# Covering an exposed phenylalanine on PhoP: a minibinder, mutation by mutation

A phenylalanine sits exposed on a helix of PhoP, the alkaline phosphatase synthesis transcriptional regulatory protein from unclassified Phycisphaerae, and it gives a binder an oily, aromatic surface to cover. PhoP proteins are response regulators, bacterial switches controlled by phosphorylation.

Target sequence: MKRILICDDERHVIEGLRFLLRGPERVIVTAADGVEGQQRFTDQTPDLLITDVMMPRMSGLELVAWVRRQPRLTGLPIVILTAKGQAQDAEAAQNMWGAVVMAKPFDPNQLRERVAAMLEGAPCAAAKSR

Starting binder, 64 residues: SPEYYDFRYWIFFDEEDGIAALLLWRRDKRTGDAELYRVVPIPIVDVAEARRRLLARAEELKRQ

Predicted structure:
């Protein structure tokens, strides 16, 4: 059973991601901003975080930084959904935080394939990610 | 309004669950900001018909 946390303040994005990522061995949990996202981590640590960048109260980048400051979460798979024109921020997020970045609008098949691969990340994932 | 927005969409098929969906994105031409504007799921009775219905729905939604 894999727990996916989705943080986005847009209801249609939440609904779309819930639909795309549904499965019998998955639990989808949502948050409308980074502060709710932190609470979801306290409630129960997810197996994967998907977050938008722009959210009220706490941005997705601030949430990712908070997650990565916790030693037990350095290996947590993270997908950041970013707007067009943020390529430099995206490259920096990958390098600094070890997060996968996907630009919006994203291909739903690409998202599903990437999430499946990240959730299936076995002990040999480092060789596969190279 | 079409003069301020571009639209982009995918039609997604999940044949294991028998569901197809239109994911319609809208981008503001002036800022480059994109949002997932609508998600329209339908059952797959026939793949060609599901595709046709979702394409028609996309054109309807673009007019809004």

That phenylalanine is the target's Phe19. Beside it lie Leu20 and, on another helix, Pro108 and Arg112. To one side runs the loop Lys104-Pro105-Phe106-Asp107; to the other, the helix carrying His12, Val13, Glu15 and Gly16. Arg22 adds positive charge at the edge.

The binder meets this surface with three strands. On strand 1, Trp10 covers the loop, Phe12 sits over Phe19 and its neighbors, and Asp14 pairs with Arg22 and Arg112. Asp17, in the following loop, also pairs with Arg22. Strand 2 brings Ile19 and Ala21 to Phe19, and Trp25 to the Lys104 loop. Strand 3 lays Leu36 on His12 and Val13, and Pro41 on Phe19.

The structures are models, and every verdict on binding comes from a computed prediction of the interface, not from an experiment. Each trial is compared with the best design so far.

## Trial 1: Pro41Arg

Pro41, on binder strand 3, rests against the target's Phe19. The mutation puts a long, positively charged side chain there. The variant ranks worse, so the starting design stays. The model finds no reliable placement for Arg41, so Phe19 may simply lose some of its cover.

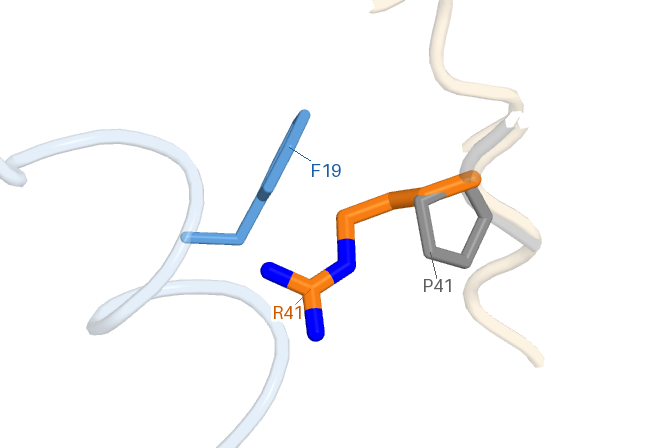
Pro41Arg near the target's Phe19, with the old side chain in gray, the new one in orange and the target in blue; the variant is laid onto the earlier design's pose. In every panel, a dashed line is a polar contact in that particular model; the text counts only contacts that most of the models share.

## Trial 2: Phe12Asn

Phe12, on strand 1, is in contact with Phe19, Leu20, Pro108 and Arg112 of the target. Asparagine is smaller and polar. This variant ranks worse and is dropped. Asn12 has no dependable position in the model, probably because a small polar group is a poor partner for so oily a patch.

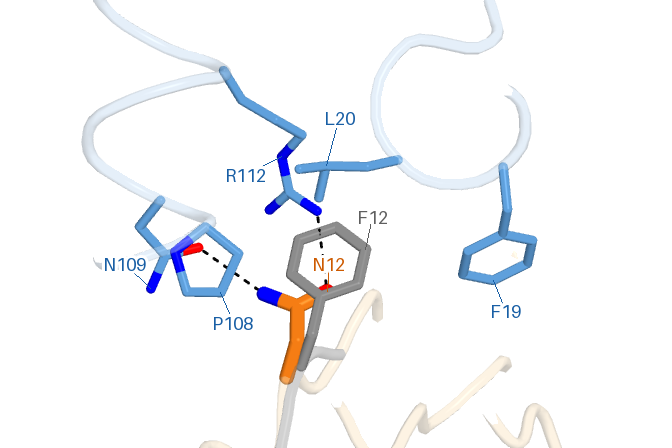
Phe12Asn beside the target's Phe19, Leu20, Pro108, Asn109 and Arg112.

## Trial 3: Pro41Ala

Position 41 changes again, this time to alanine, in place of the proline that touches Phe19. Once more the result ranks worse, and the best design so far is unchanged. Ala41 gets no trustworthy placement; its small side chain likely offers Phe19 too little surface.

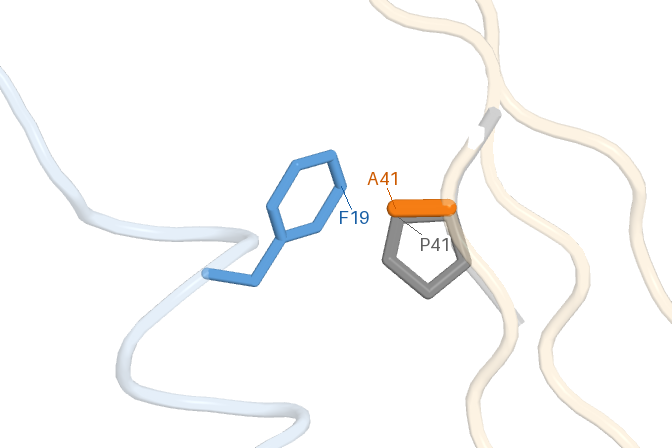
Pro41Ala near the target's Phe19.

## Trial 4: Trp25Ile

Trp25, on strand 2, lies over Lys104, Pro105 and Phe106 of the target. Isoleucine keeps the oily character but loses the aromatic rings and much of the size. The variant ranks worse and is not kept. No clear pose emerges for Ile25, which may be too small to cover the loop as tryptophan does.

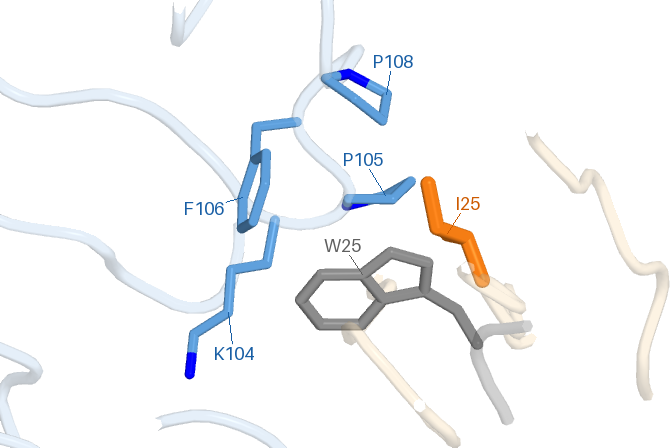
Trp25Ile at the target's Lys104, Pro105, Phe106 and Pro108.

## Trial 5: Phe12Tyr + Asp14Glu

Two strand 1 residues change together. Phe12 covers Phe19, Leu20, Pro108 and Arg112, while Asp14 forms salt bridges with Arg22 and Arg112. Both replacements are conservative: one adds a hydroxyl, the other lengthens an acid. The pair ranks worse, and the start remains the reference. Neither new side chain is placed with confidence, and the contacts do not show which mutation matters more.

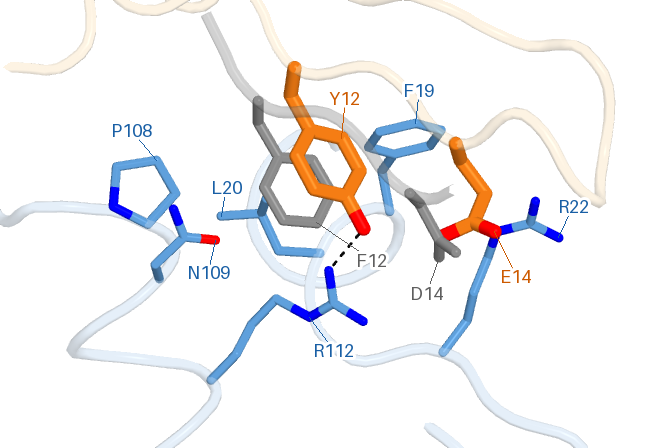
Phe12Tyr and Asp14Glu near the target's Phe19, Leu20, Arg22, Pro108, Asn109 and Arg112.

## Trial 6: Ala34Ile

Ala34, on strand 3, only grazes the target's Lys104 and Pro105. Isoleucine is larger and just as nonpolar. The variant ranks better and becomes the best design so far, so Ile34 is carried forward. Ile34 now makes firm contact with Lys104 and Pro105, and the binder's Arg38 gains contact with His12. The likely reason is the extra oily surface against the loop.

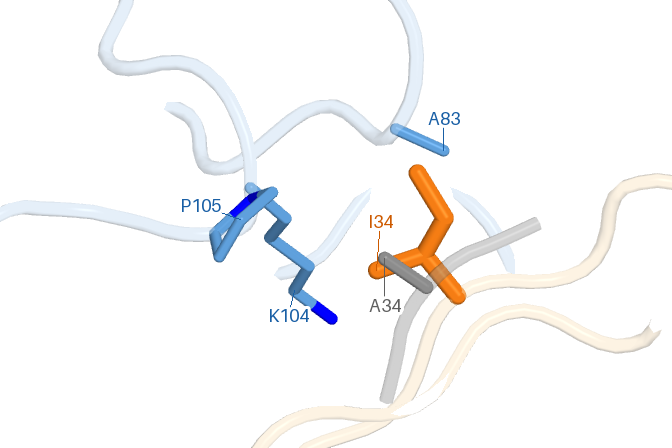
Ala34Ile facing the target's Ala83, Lys104 and Pro105.

## Trial 7: Asp14Ser + Leu36Tyr

Asp14 holds its salt bridges to Arg22 and Arg112; Leu36, on strand 3, covers His12 and Val13. Serine removes the charge, and tyrosine adds bulk and a hydroxyl. Together they rank far worse, and the design with Ile34 stands. Neither side chain settles in the model. Lost charge pairing and a poorer fit at position 36 could both contribute, but this trial cannot separate them.

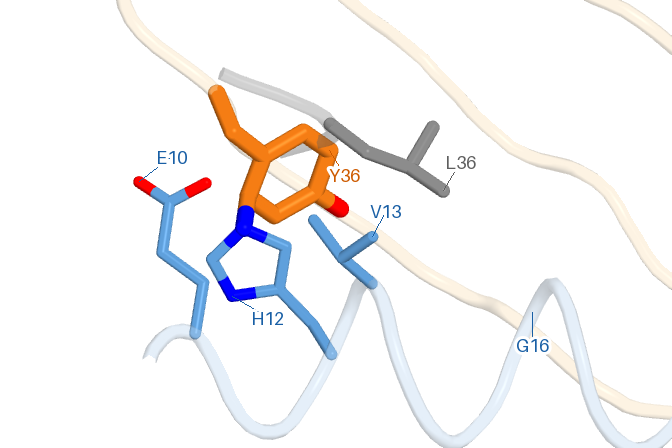
Leu36Tyr near the target's Glu10, His12, Val13 and Gly16.

## Trial 8: Trp25Ser

Trp25 still covers Lys104, Pro105 and Phe106. Serine is tiny and polar by comparison. The drop is large: the variant ranks far worse and is discarded. Ser25 has no confident placement, and it presumably leaves most of the tryptophan's oily surface unreplaced.

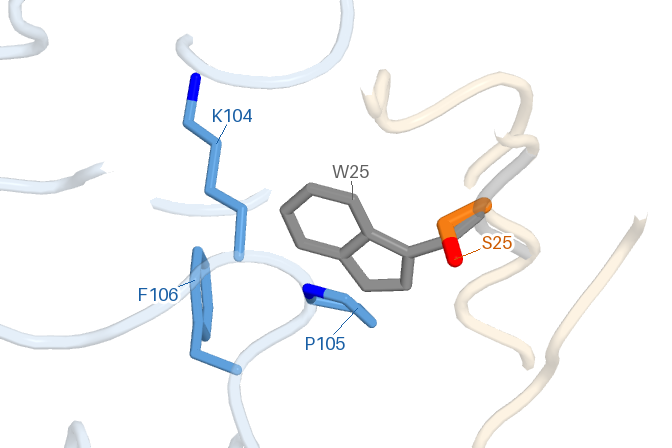
Trp25Ser at the target's Lys104, Pro105 and Phe106, with the variant laid onto the earlier design's pose.

## Trial 9: Trp10Pro

Trp10, on strand 1, touches Pro105, Phe106, Asp107 and Pro108 of the target. Proline has far less surface and no aromatic ring. The variant ranks worse, leaving the best design so far as it was. Pro10 keeps only Pro108. The binder's Arg8 picks up Pro105, but Arg38 lets go of His12. Lost aromatic surface is the likely cause.

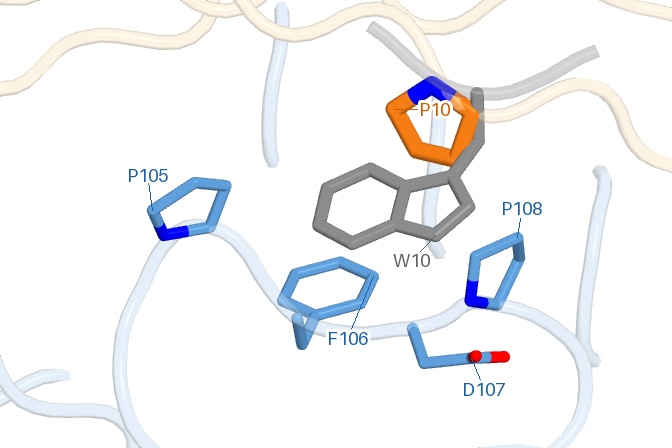
Trp10Pro beside the target's Pro105, Phe106, Asp107 and Pro108.

## Trial 10: Arg8Glu + Asp28Ser

Arg8, on strand 1, lies at the margin of Pro105, with little contact. Asp28, on strand 2, has no steady contact with the target. The first mutation reverses a charge; the second removes one. The pair ranks better, and both mutations join Ile34 in the new best design so far. Glu8 now sits firmly on Pro105, while Ser28 still touches nothing steadily. Ile34 loses Lys104, and Arg38 loses His12. A negative charge near the target's positive Lys104 may help, but the two mutations are not tested apart.

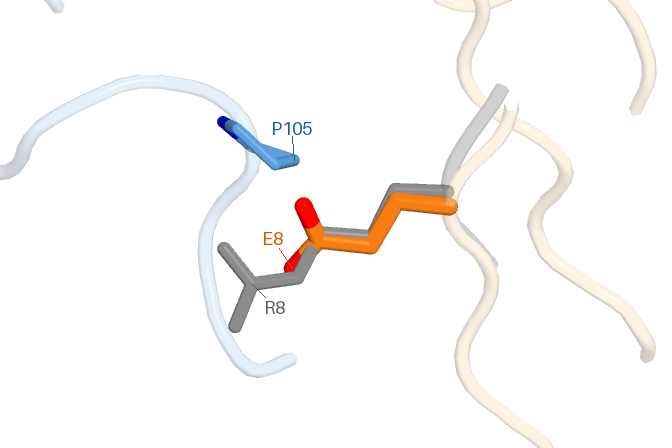
Arg8Glu near the target's Pro105.

## Trial 11: Glu8Phe + Leu23Met

Glu8 rests on Pro105, and Leu23, on strand 2, lightly touches Leu20 and Pro108. The replacements are a large aromatic and a longer, flexible nonpolar chain. This combination ranks worse and is not carried forward. Phe8 keeps Pro105 and Met23 makes fuller contact with Pro108, yet the backbone hydrogen bond from the binder's Tyr37 to His12 disappears. That loss may matter more than the local gain, though the cause stays uncertain.

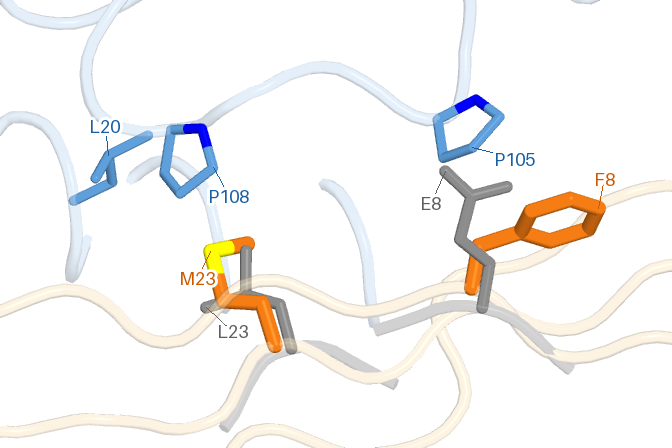
Glu8Phe and Leu23Met near the target's Leu20, Pro105 and Pro108.

## Trial 12: Leu36Tyr

The tyrosine at position 36 now comes alone. Leu36 covers His12 and Val13, and its backbone hydrogen-bonds to His12. Even by itself, the mutation ranks far worse, and leucine stays. Tyr36 has no steady contact with the target. Phe12 loses Pro108 and Ile34 loses Pro105, while Val39 gains Phe19. A bulkier, more polar side chain seems unsuited to the spot the leucine fills.

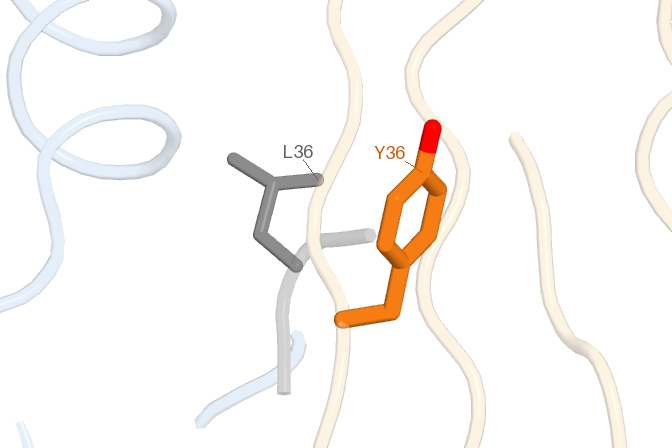
Leu36Tyr, with the old binder laid onto the new pose; no target residue is close enough to be drawn.

## Trial 13: Phe12Gln + Ile34Asn

Phe12 touches Phe19, Leu20, Pro108, Asn109 and Arg112; Ile34 covers Ala83 and Pro105. Both become polar amides. The pair ranks far worse, so both original residues remain. Gln12 gains a hydrogen bond to the target's Asn109, but Asn34 merely brushes Lys104 and Pro105, and Leu36 loses His12. One polar contact probably does not repay the lost oily surface, whichever position costs more.

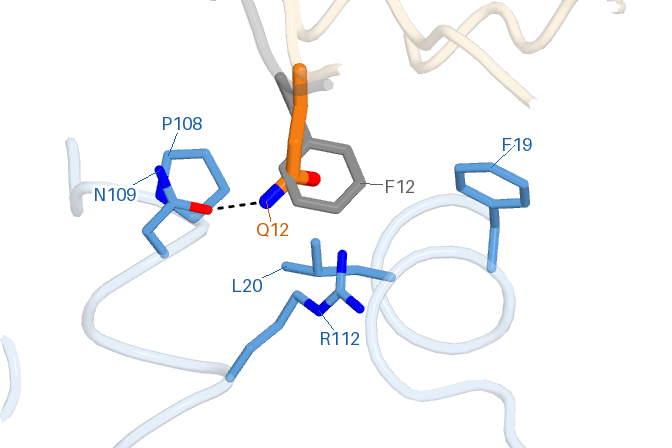
Phe12Gln near the target's Phe19, Leu20, Pro108, Asn109 and Arg112.

## Trial 14: Val39Ala

Val39, on strand 3, makes only light contact with His12 and Gly16. Alanine trims it slightly. The variant nevertheless ranks far worse and is set aside. Ala39 still grazes Gly16, and Leu23 even gains contact with Leu20 and Pro108. These contacts do not explain so large a fall.

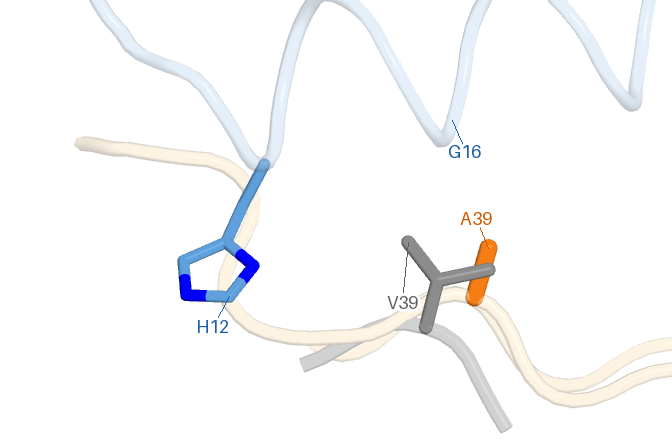
Val39Ala near the target's His12 and Gly16.

## Trial 15: Pro2Leu + Pro41Arg

Pro2, in a loop, has no steady contact with the target, while Pro41 touches Phe19. Arginine returns to position 41, now with a leucine at position 2. The pair ranks better, and both mutations enter the best design so far. Arg41 keeps contact with Phe19 and adds a salt bridge to the target's Glu15, which Val39 now touches too. Opposite charges offer a plausible reason. Leu2 still touches nothing steadily, but its share is untested, and Arg41 alone fell short in the starting design.

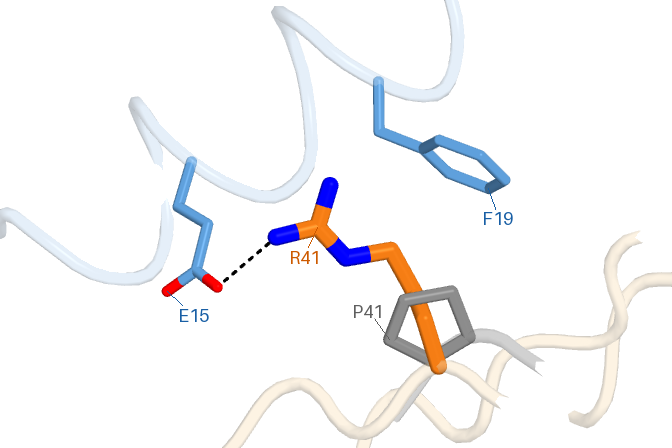
Pro41Arg near the target's Glu15 and Phe19.

## Trial 16: Trp25Ile

Isoleucine is tried again at position 25, where Trp25 covers Lys104, Pro105 and Phe106. In this newer background it ranks far worse, and the tryptophan stays. Ile25 again has no reliable pose, consistent with a loop that needs broader, aromatic cover.

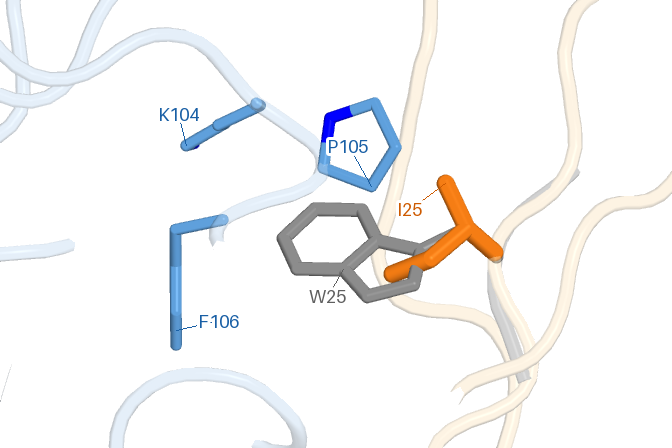
Trp25Ile at the target's Lys104, Pro105 and Phe106, with the variant laid onto the earlier design's pose.

## Trial 17: Trp10Phe + Phe12Tyr

Trp10 touches Phe106, Asp107 and Pro108, and its side chain hydrogen-bonds to the backbone of Phe106. Phe12 covers Phe19, Leu20, Pro108, Asn109 and Arg112. Both replacements stay aromatic. Together they rank far worse, and neither is kept. Both new side chains lack a confident placement. Phenylalanine cannot make the tryptophan's hydrogen bond, but the blame cannot be divided between the two.

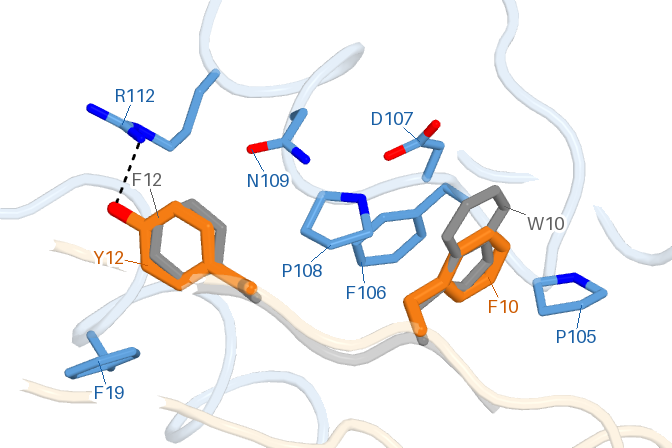
Trp10Phe and Phe12Tyr near the target's Phe19, Pro105, Phe106, Asp107, Pro108, Asn109 and Arg112.

## Trial 18: Trp10Tyr

Trp10, with the same contacts as before, becomes tyrosine on its own: a smaller aromatic with a hydroxyl. The variant ranks better, and Tyr10 is carried forward. It covers Pro105, Phe106, Asp107 and Pro108. The modelled hydrogen bond to Phe106 is gone, but contact with Pro105 is gained. Keeping an aromatic ring on the loop is probably what makes the swap tolerable; why it improves the ranking is less clear.

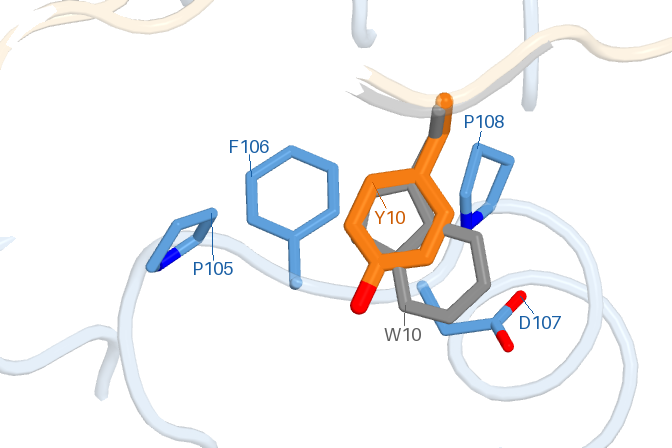
Trp10Tyr beside the target's Pro105, Phe106, Asp107 and Pro108.

## Trial 19: Asp14Val + Ala21His

Asp14 forms a salt bridge with Arg22, and Ala21, on strand 2, sits against Phe19. Valine removes the charge; histidine brings a larger, polar ring. The pair ranks far worse, and the best design so far is unchanged. Neither residue is placed reliably. Losing the partner of Arg22 is one likely cost, but crowding at position 21 could be another.

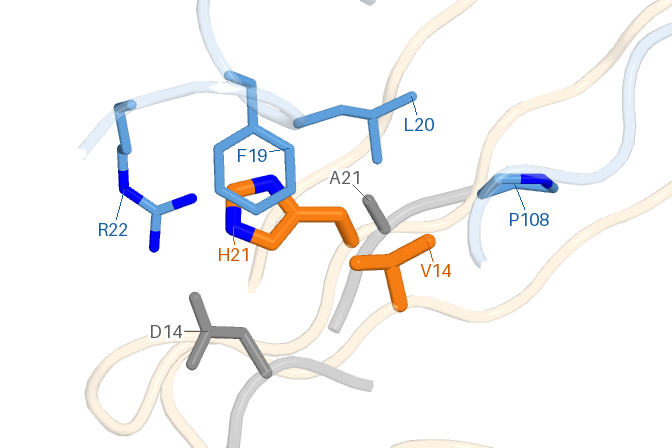
Asp14Val and Ala21His near the target's Phe19, Leu20, Arg22 and Pro108.

## The final design

The best design overall is the one from trial 18. It carries Pro2Leu, Arg8Glu, Trp10Tyr, Asp28Ser, Ala34Ile and Pro41Arg, and ranks far better than the start, with a confidently predicted interface.

Final binder: SLEYYDFEYYIFFDEEDGIAALLLWRRSKRTGDIELYRVVRIPIVDVAEARRRLLARAEELKRQ

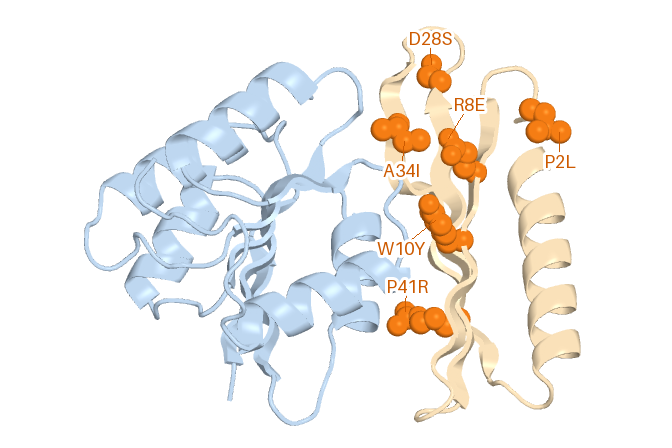
The whole final complex, with the target in pale blue, the binder in pale orange and the side chains that differ from the start as orange spheres.

## What this target wants from a binder

The predictions favor oily cover at the center. Position 12 should stay phenylalanine, over Phe19, Leu20 and Pro108: asparagine ranks worse alone, while tyrosine and glutamine fail only in company, so their own cost is unknown. Alanine at position 21 suits Phe19, though histidine was tried only alongside another mutation.

The Lys104-Pro105-Phe106 loop favors broad, nonpolar contact. Position 25 wants tryptophan; neither isoleucine nor serine replaces it. Position 10 wants an aromatic, with tyrosine preferred over tryptophan, proline a poor choice and phenylalanine unresolved. Position 34 favors isoleucine over alanine. Glutamate at position 8 looks helpful, but it arrived with Asp28Ser.

Along the His12 helix, position 36 wants leucine, and tyrosine should be avoided. Position 39 wants valine, even though its contacts do not show why alanine costs so much.

At the charged edges, the predictions favor acids facing Arg22, with aspartate at position 14; its replacements all came with other mutations. Arginine at position 41 can pair with Glu15, but its benefit appears only in the later background, together with Pro2Leu. What to avoid, above all, is giving up oily surface at the center for small or polar side chains. Whether any of these designs truly binds remains to be tested.